Side-chain swaps in an antibody against a DUF2442 protein

The surface this antibody Fv covers is a stretch of strand and its neighbouring loops on a DUF2442 domain-containing protein from Pseudomonadota. It offers exposed backbone, a hydrophobic patch and several charged side chains, mostly acidic. All structures and outcomes here come from computational prediction, and none is a laboratory measurement.

Target: MKSTPTPWTHVGITTEELAVTFGPGRLKHEVTVPAGTKCRKLDGGDNPWVVSDLTFIADKNGGIYWDADHYGIRIPEEKITDIQPHG

Starting design: VH: EVQLVQSGAEVKKPGDSLKISCKGSGYNFTGHSIGWVRQKPGKGLEWMGIIPVFRSETRYSPSSLGQVSISVDKSISTAYLQWSSLKASDTAMYYCARKDVIISYGEVSEYLAYWGQGTLVTVSS VL: QSVLTQPPSVSAAPGQKVTISCSGSNSNIGLYAVSWYQQLPETAPKLLIYEDDKRRSGIPDRFSGSKSGTSATLGITGLQTGDEADYYCGTMDYGRSRMVFGTGTKVTVL

Predicted structure:
Amino acid sequence: MKSTPTPWTHVGITTEELAVTFGPGRLKHEVTVPAGTKCRKLDGGDNPWVVSDLTFIADKNGGIYWDADHYGIRIPEEKITDIQPHG
Amino acid sequence: EVQLVQSGAEVKKPGDSLKISCKGSGYNFTGHSIGWVRQKPGKGLEWMGIIPVFRSETRYSPSSLGQVSISVDKSISTAYLQWSSLKASDTAMYYCARKDVIISYGEVSEYLAYWGQGTLVTVSS
Amino acid sequence: QSVLTQPPSVSAAPGQKVTISCSGSNSNIGLYAVSWYQQLPETAPKLLIYEDDKRRSGIPDRFSGSKSGTSATLGITGLQTGDEADYYCGTMDYGRSRMVFGTGTKVTVL
Repeated sequence: MKSTPTPWTHVGITTEELAVTFGPGRLKHEVTVPAGTKCRKLDGGDNPWVVSDLTFIADKNGGIYWDADHYGIRIPEEKITDIQPHG
Repeated sequence: EVQLVQSGAEVKKPGDSLKISCKGSGYNFTGHSIGWVRQKPGKGLEWMGIIPVFRSETRYSPSSLGQVSISVDKSISTAYLQWSSLKASDTAMYYCARKDVIISYGEVSEYLAYWGQGTLVTVSS
Repeated sequence: QSVLTQPPSVSAAPGQKVTISCSGSNSNIGLYAVSWYQQLPETAPKLLIYEDDKRRSGIPDRFSGSKSGTSATLGITGLQTGDEADYYCGTMDYGRSRMVFGTGTKVTVL
């Protein structure tokens, strides 16, 4: 799992509101990702879509924000729409 | 409180058109999908289709494709199920439901967390 | 056409336990989480269980869910007359654009 992403190839947005559990080492972080949240497709990897706009996370100094920023909140591609190349 | 309130019961004849409604309240309507479920008399639940309200790419079950139309009016938080020409076999209870999505460590789970009260449609000669 | 098969009915005395099976395949239960719905007589269905085994808020712990392979099970302990209802399993089928429901099980309290 990368903490710093490679260059990204595409942008997109979430299709709907998603209740997401994520976290390194089986940590349980729970967030609600709004519909229309900006995501980026990283170059490489098996699950390359990550949330890029973290403004919905209220506590910018908390562990949830830190782990979202460093490890990413991964979103399956089926929940991404308006996909455009970044170029 | 999340609520889905459906339009009232309908008694129709074969060949009639019909549009029934499902109004959502108590949540961000555009953030969730609305699905439709049919239940014919004495039978089980049958999935008909879904509209993602934020992005309107409607998906239909094979039995519903070409038979019914699903749509939404975001300005009044309302989803619709519509027939251009009803058949007697369309007699059923019709439910709308809000789909919720959980992603757990990359795995998607979807389920119907909130349901409307139902609209009974009776189509008889 | 349903691809999730449930027994048509189950019954037991008050206080007893019933289980309801839901048989699917690798294209549905084998891939996706299962939810369970209760439909009391002449009412809309309501969600009981999601993500295979998680109870919705307000659902008593005598309702439980489990999954093994391509089959799921709803358990109801301490059976009460208010539990007489139809019960449906539900899940996604491959392609994720389609929900499917089980054939339904009527629970009767003797």

Numbering is sequential along each chain, and antibody residues are marked heavy or light. At the start, heavy CDR-H3 pairs its backbone with target Ala19 and Thr21, CDR-H1 meets target Glu16 and Glu17, and CDR-H2 reaches target Ala35 and Asp82. Each variant is compared with the working design, the best one so far.

1. What happens with heavy G31D in CDR-H1 and light R96K in CDR-L3? Prediction: Binding is greatly reduced. Heavy Gly31 normally forms a backbone hydrogen bond with target Glu17, and light Arg96 a salt bridge with target Glu78. The variant has no reliable pose. Aspartate might repel Glu17, but the effects of the swaps cannot be separated.

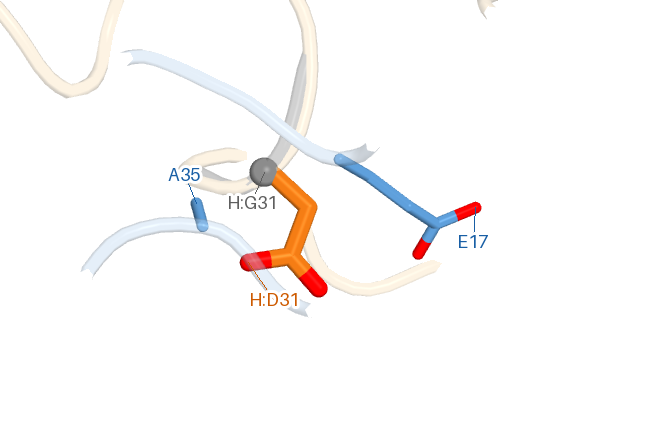
Heavy G31D near target Glu17 and Ala35, overlaid on the earlier pose, with the old side chain gray, the new orange and target residues blue. These views use one predicted model apiece and draw its polar contacts as dashes; only those that persist from model to model count as bonds in the text.

2. How does heavy G31K fare alone? Prediction: A large loss. Lysine might seem a natural partner for target Glu17, but glycine's backbone bond gives way to an uncertain pose. Opposite charge appears insufficient here.

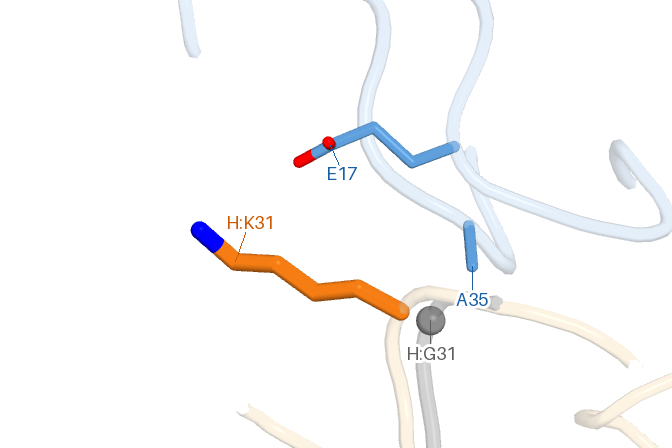
Heavy G31K beside target Glu17 and Ala35.

3. What about heavy G31R with heavy V108E in CDR-H3? Prediction: The variant badly underperforms in silico. Arginine replaces the glycine bonded to target Glu17, while glutamate puts a charge where valine rests on target Pro76. No dependable pose emerges, and either swap could be responsible.

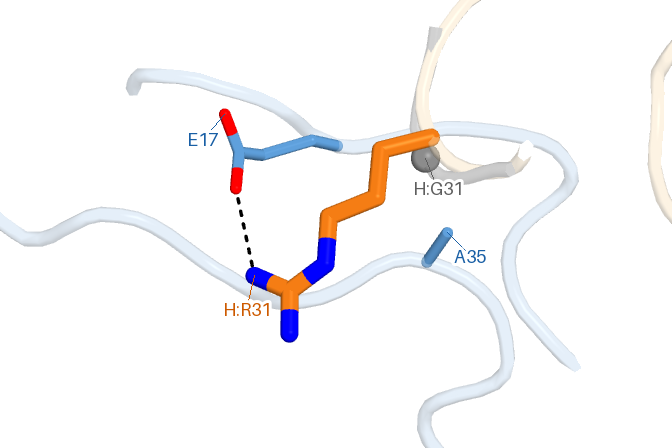
Heavy G31R with target Glu17 and Ala35.

4. What does light D93I do in CDR-L3? Prediction: Binding falls sharply. Light Asp93 has no consistent contact with the target, yet the variant cannot be placed with confidence. The contacts do not explain this, though the aspartate may support the antibody's own loops.

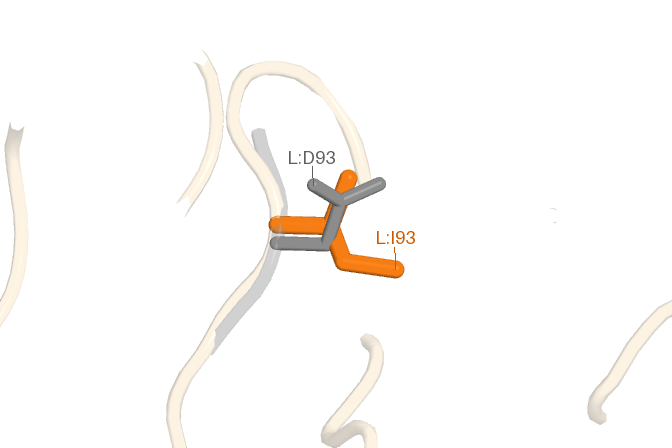
Light D93I superimposed on the earlier pose, with no target residue near enough to draw.

5. What follows from heavy G31A? Prediction: A large loss of binding. Alanine keeps the backbone bond to target Glu17, but the pose shifts and heavy Ser33 loses its hydrogen bond to target Glu16. The methyl group may disturb how the loop sits without offering a polar contact in return.

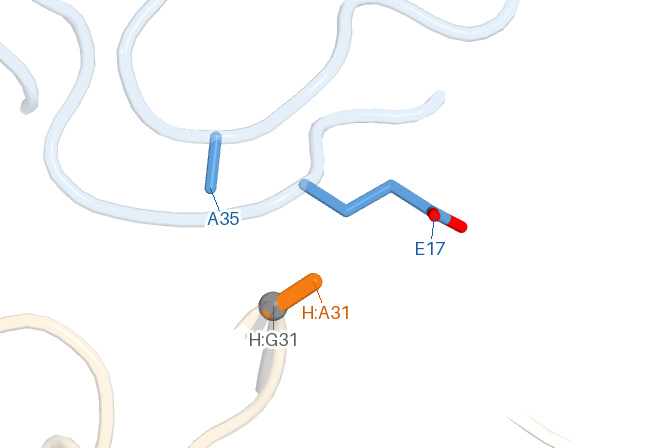
Heavy G31A next to target Glu17 and Ala35.

6. How does heavy S33H, also in CDR-H1, compare? Prediction: Binding is much weaker. Serine's small hydroxyl hydrogen-bonds to target Glu16, whereas histidine leaves the pose unresolved. Its ring may be too bulky to make the same bond.

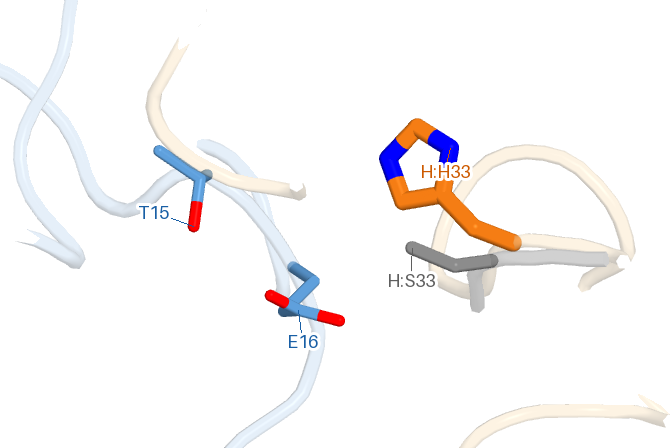
Heavy S33H overlaid on the earlier pose, near target Thr15 and Glu16.

7. What comes of heavy K99Y in CDR-H3 together with light R96K? Prediction: The pair falls far behind in silico. Heavy Lys99 forms a salt bridge with target Glu16, despite lying near target Lys79, and tyrosine has no charge to replace it. The light swap also alters the partner of target Glu78, so the uncertain pose cannot be pinned on either.

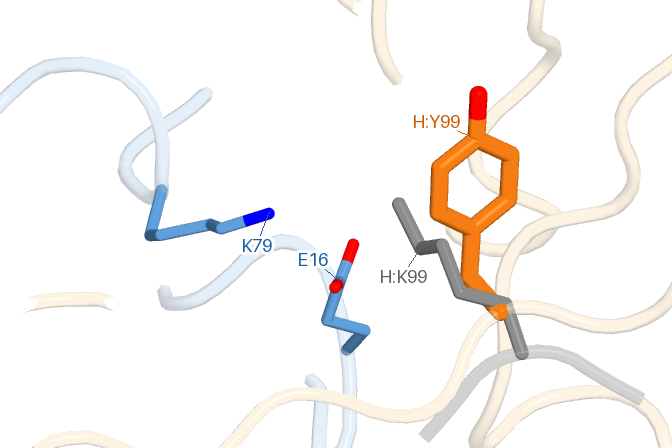
Heavy K99Y with target Glu16 and Lys79.

8. What is the effect of heavy T30A and S33Y in CDR-H1? Prediction: Binding is strongly reduced. Heavy Thr30 only grazes target Ala35, while heavy Ser33 bonds to target Glu16. No convincing pose remains. Crowding at position 33 would fit the histidine result, although T30A may contribute.

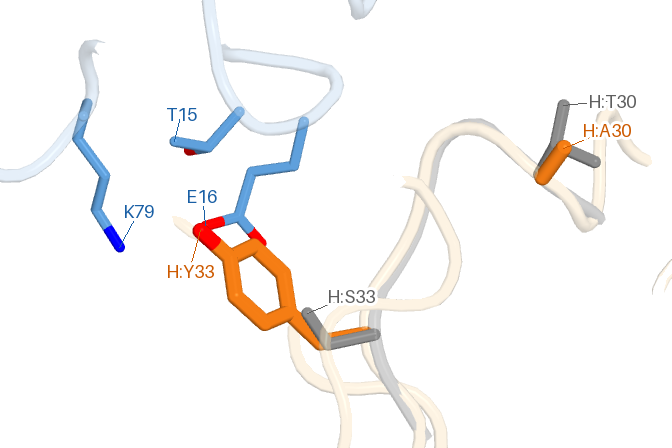
Heavy S33Y and T30A placed on the earlier pose, with target Thr15, Glu16 and Lys79.

9. How does heavy I102F do in CDR-H3? Prediction: It underperforms in silico. Isoleucine just brushes target Ala19, whereas phenylalanine lies against both Ala19 and Thr21, and heavy Tyr105 gains contact with target Lys28. The added contacts leave the predicted loss unexplained.

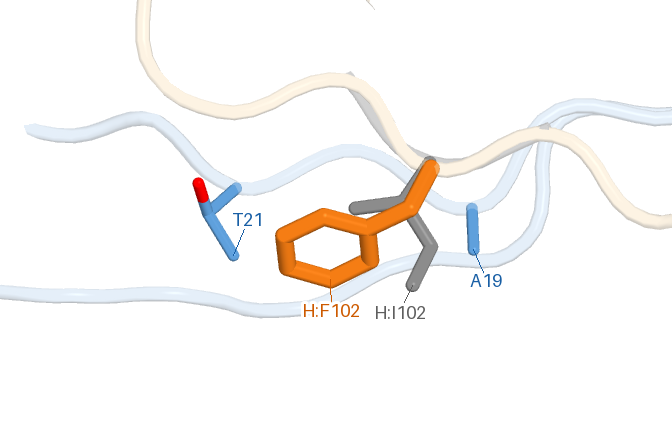
Heavy I102F beside target Ala19 and Thr21.

10. And heavy Y105I, further along that loop? Prediction: A steep loss. Tyrosine pairs its backbone with target Thr21, rests against Thr21 and Phe22, and hydrogen-bonds to the backbone of Leu27. With isoleucine the pose is uncertain, suggesting that hydrophobicity alone cannot replace the ring and its hydroxyl.

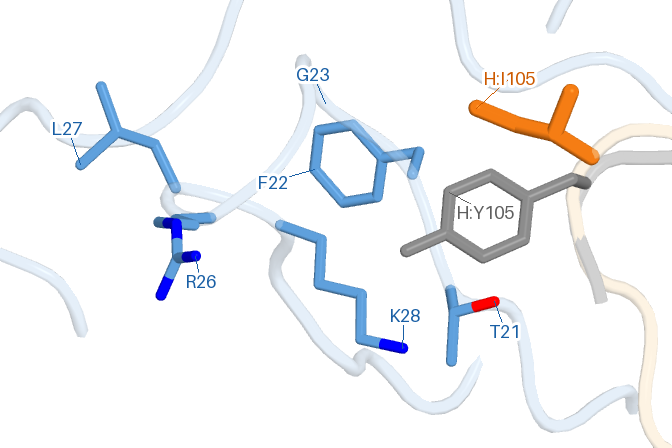
Heavy Y105I among target Thr21, Phe22, Gly23, Arg26, Leu27 and Lys28.

11. What happens with heavy F54L in CDR-H2? Prediction: Binding is improved, and this variant becomes the working design. Phenylalanine contacts target Ile13, Ala35 and Gly36, while leucine keeps only Ala35. However, heavy Glu57 gains a hydrogen bond to target Thr81, so the smaller side chain may let the loop settle more favorably.

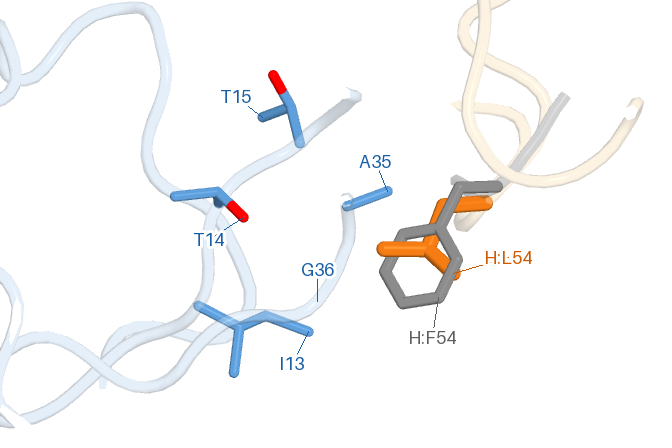
Heavy F54L with target Ile13, Thr14, Thr15, Ala35 and Gly36.

12. What does heavy I103T do in CDR-H3? Prediction: Binding drops far below that of the working design. Threonine retains the backbone bonds to target Ala19 and Thr21 and the contact with Pro76, but loses isoleucine's packing against Leu18 and Val20. Heavy Leu54 also trades target Ala35 for Thr15. This greasy patch probably needs a larger, nonpolar partner.

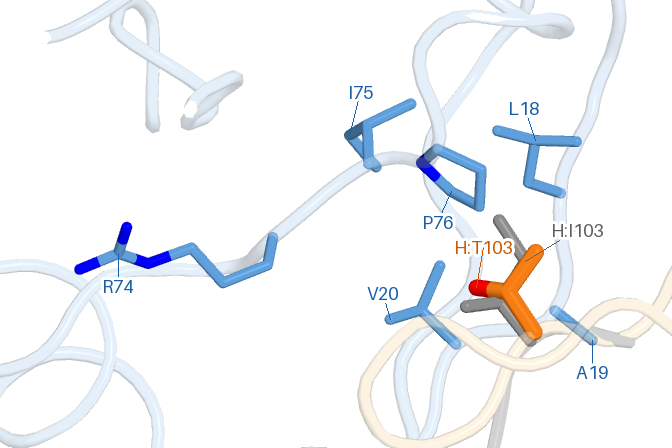
Heavy I103T facing target Leu18, Ala19, Val20, Arg74, Ile75 and Pro76.

13. How does heavy G31N fare in CDR-H1? Prediction: Binding is essentially unchanged, so the working design keeps glycine. Asparagine preserves the backbone bond to target Glu17, nestles against Glu17 and Ala35, and hydrogen-bonds to the Ala35 backbone. The position can therefore hold a side chain, perhaps because the neutral amide's new bond offsets the cost of fitting it in.

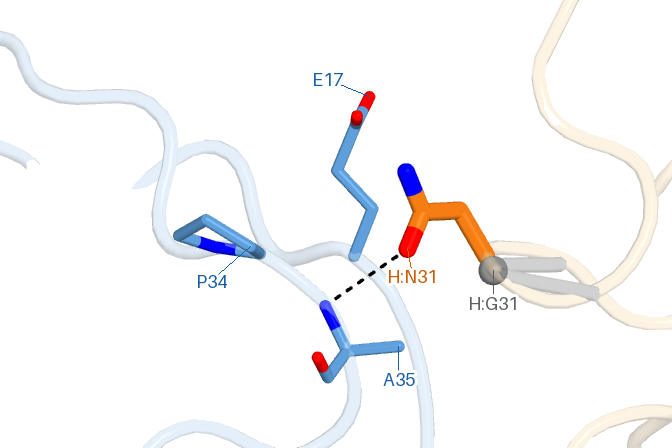
Heavy G31N near target Glu17, Pro34 and Ala35.

14. What comes of heavy L54F with heavy E57K in CDR-H2? Prediction: Binding is reduced. Phenylalanine regains target Ile13 and Gly36, but lysine loses glutamate's hydrogen bond to target Thr81 and finds no lasting partner, even with acidic Asp82 nearby. Because phenylalanine already trails leucine, the lysine's share is unclear.

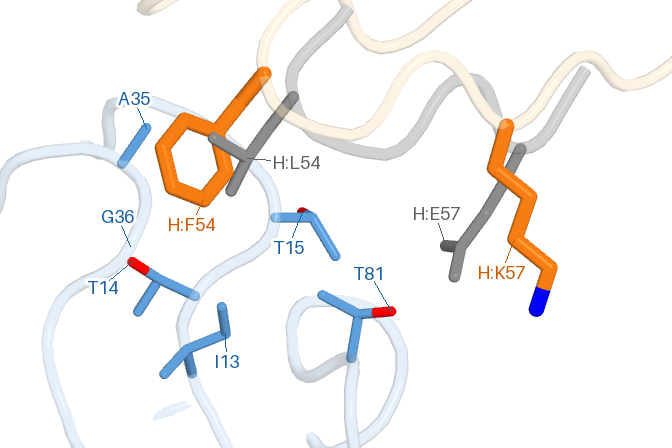
Heavy L54F and E57K with target Ile13, Thr14, Thr15, Ala35, Gly36 and Thr81.

15. What about heavy G31N with heavy D100Q in CDR-H3? Prediction: The pair outperforms the working design in silico and takes its place. Asparagine again keeps the bond to target Glu17 and adds one to the Ala35 backbone. Glutamine lightly touches target Ala19, where aspartate has no steady contact. Since G31N alone is neutral, the predicted gain points to D100Q or the combination. Removing a negative charge near an acidic surface may help.

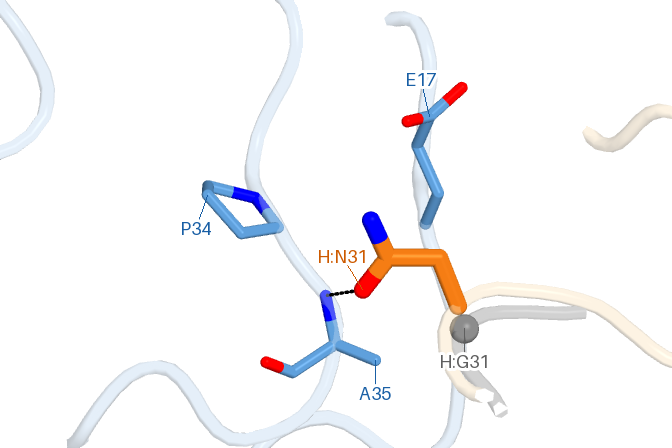
Heavy G31N alongside target Glu17, Pro34 and Ala35.

16. How do heavy R55T and E57K fare in CDR-H2? Prediction: A large loss. Threonine lies against target Thr81 but gives up arginine's salt bridge with Asp82. Lysine only skims Thr81, without glutamate's hydrogen bond, and heavy Leu54 picks up target Thr15. The missing polar links are a plausible cause, though neither swap is tested alone.

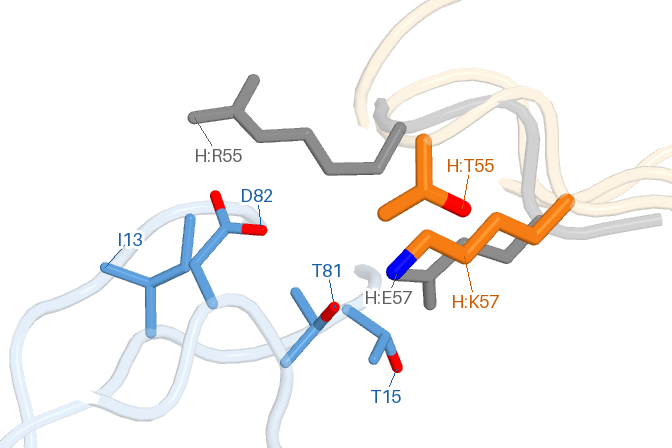
Heavy R55T and E57K with target Ile13, Thr15, Thr81 and Asp82.

17. What is the effect of heavy V108T in CDR-H3? Prediction: Binding is reduced. Valine sits against target Pro76, whereas the similarly shaped threonine makes only glancing contact with Pro76, Glu78 and Lys79. A hydroxyl probably suits the proline ring less well than a methyl group does.

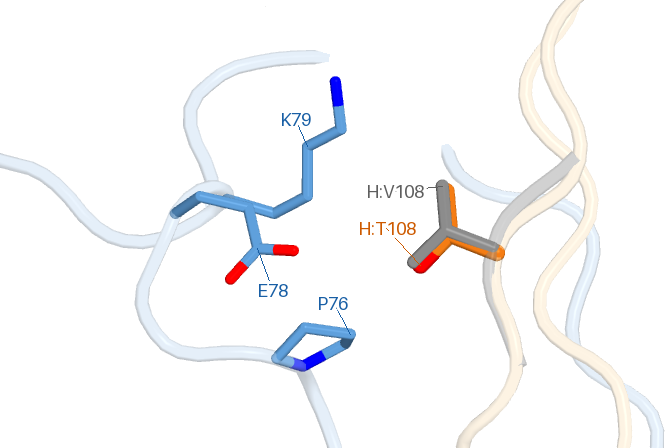
Heavy V108T near target Pro76, Glu78 and Lys79.

The best design overall is variant 15, carrying heavy G31N, F54L and D100Q. Its modelled interface is confident, and its predicted binding is greatly improved over the start.

Final design: VH: EVQLVQSGAEVKKPGDSLKISCKGSGYNFTNHSIGWVRQKPGKGLEWMGIIPVLRSETRYSPSSLGQVSISVDKSISTAYLQWSSLKASDTAMYYCARKQVIISYGEVSEYLAYWGQGTLVTVSS VL: QSVLTQPPSVSAAPGQKVTISCSGSNSNIGLYAVSWYQQLPETAPKLLIYEDDKRRSGIPDRFSGSKSGTSATLGITGLQTGDEADYYCGTMDYGRSRMVFGTGTKVTVL

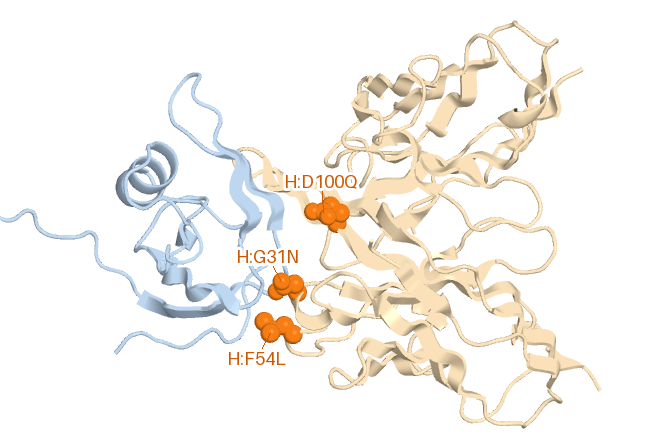
The final complex, with the target pale blue, the antibody pale orange and the changed side chains as orange spheres.

What does this target want from a binder? The predictions favor a heavy CDR-H3 that pairs its backbone with target Ala19 and Thr21 through heavy Val101, Ile103 and Tyr105. They favor nonpolar side chains at heavy 103 and 108, over target Leu18, Val20 and Pro76, and tyrosine at heavy 105 against target Phe22.

Around this core, the preferred design has a small hydrogen-bonding serine at heavy 33, glycine or asparagine at heavy 31, and leucine at heavy 54. Glutamine at heavy 100 is favored in combination with heavy Asn31. The design also keeps salt bridges from heavy Lys99, Arg55 and Glu110 to target Glu16, Asp82 and Lys79, respectively, and a hydrogen bond from heavy Glu57 to target Thr81, although none of these residues is tested singly.

The predictions argue against alanine or charged residues at heavy 31, rings at heavy 33, phenylalanine at heavy 54 or 102, polar swaps over the hydrophobic patch, and isoleucine in place of heavy Tyr105 or light Asp93. Extra contacts alone do not guarantee a predicted gain.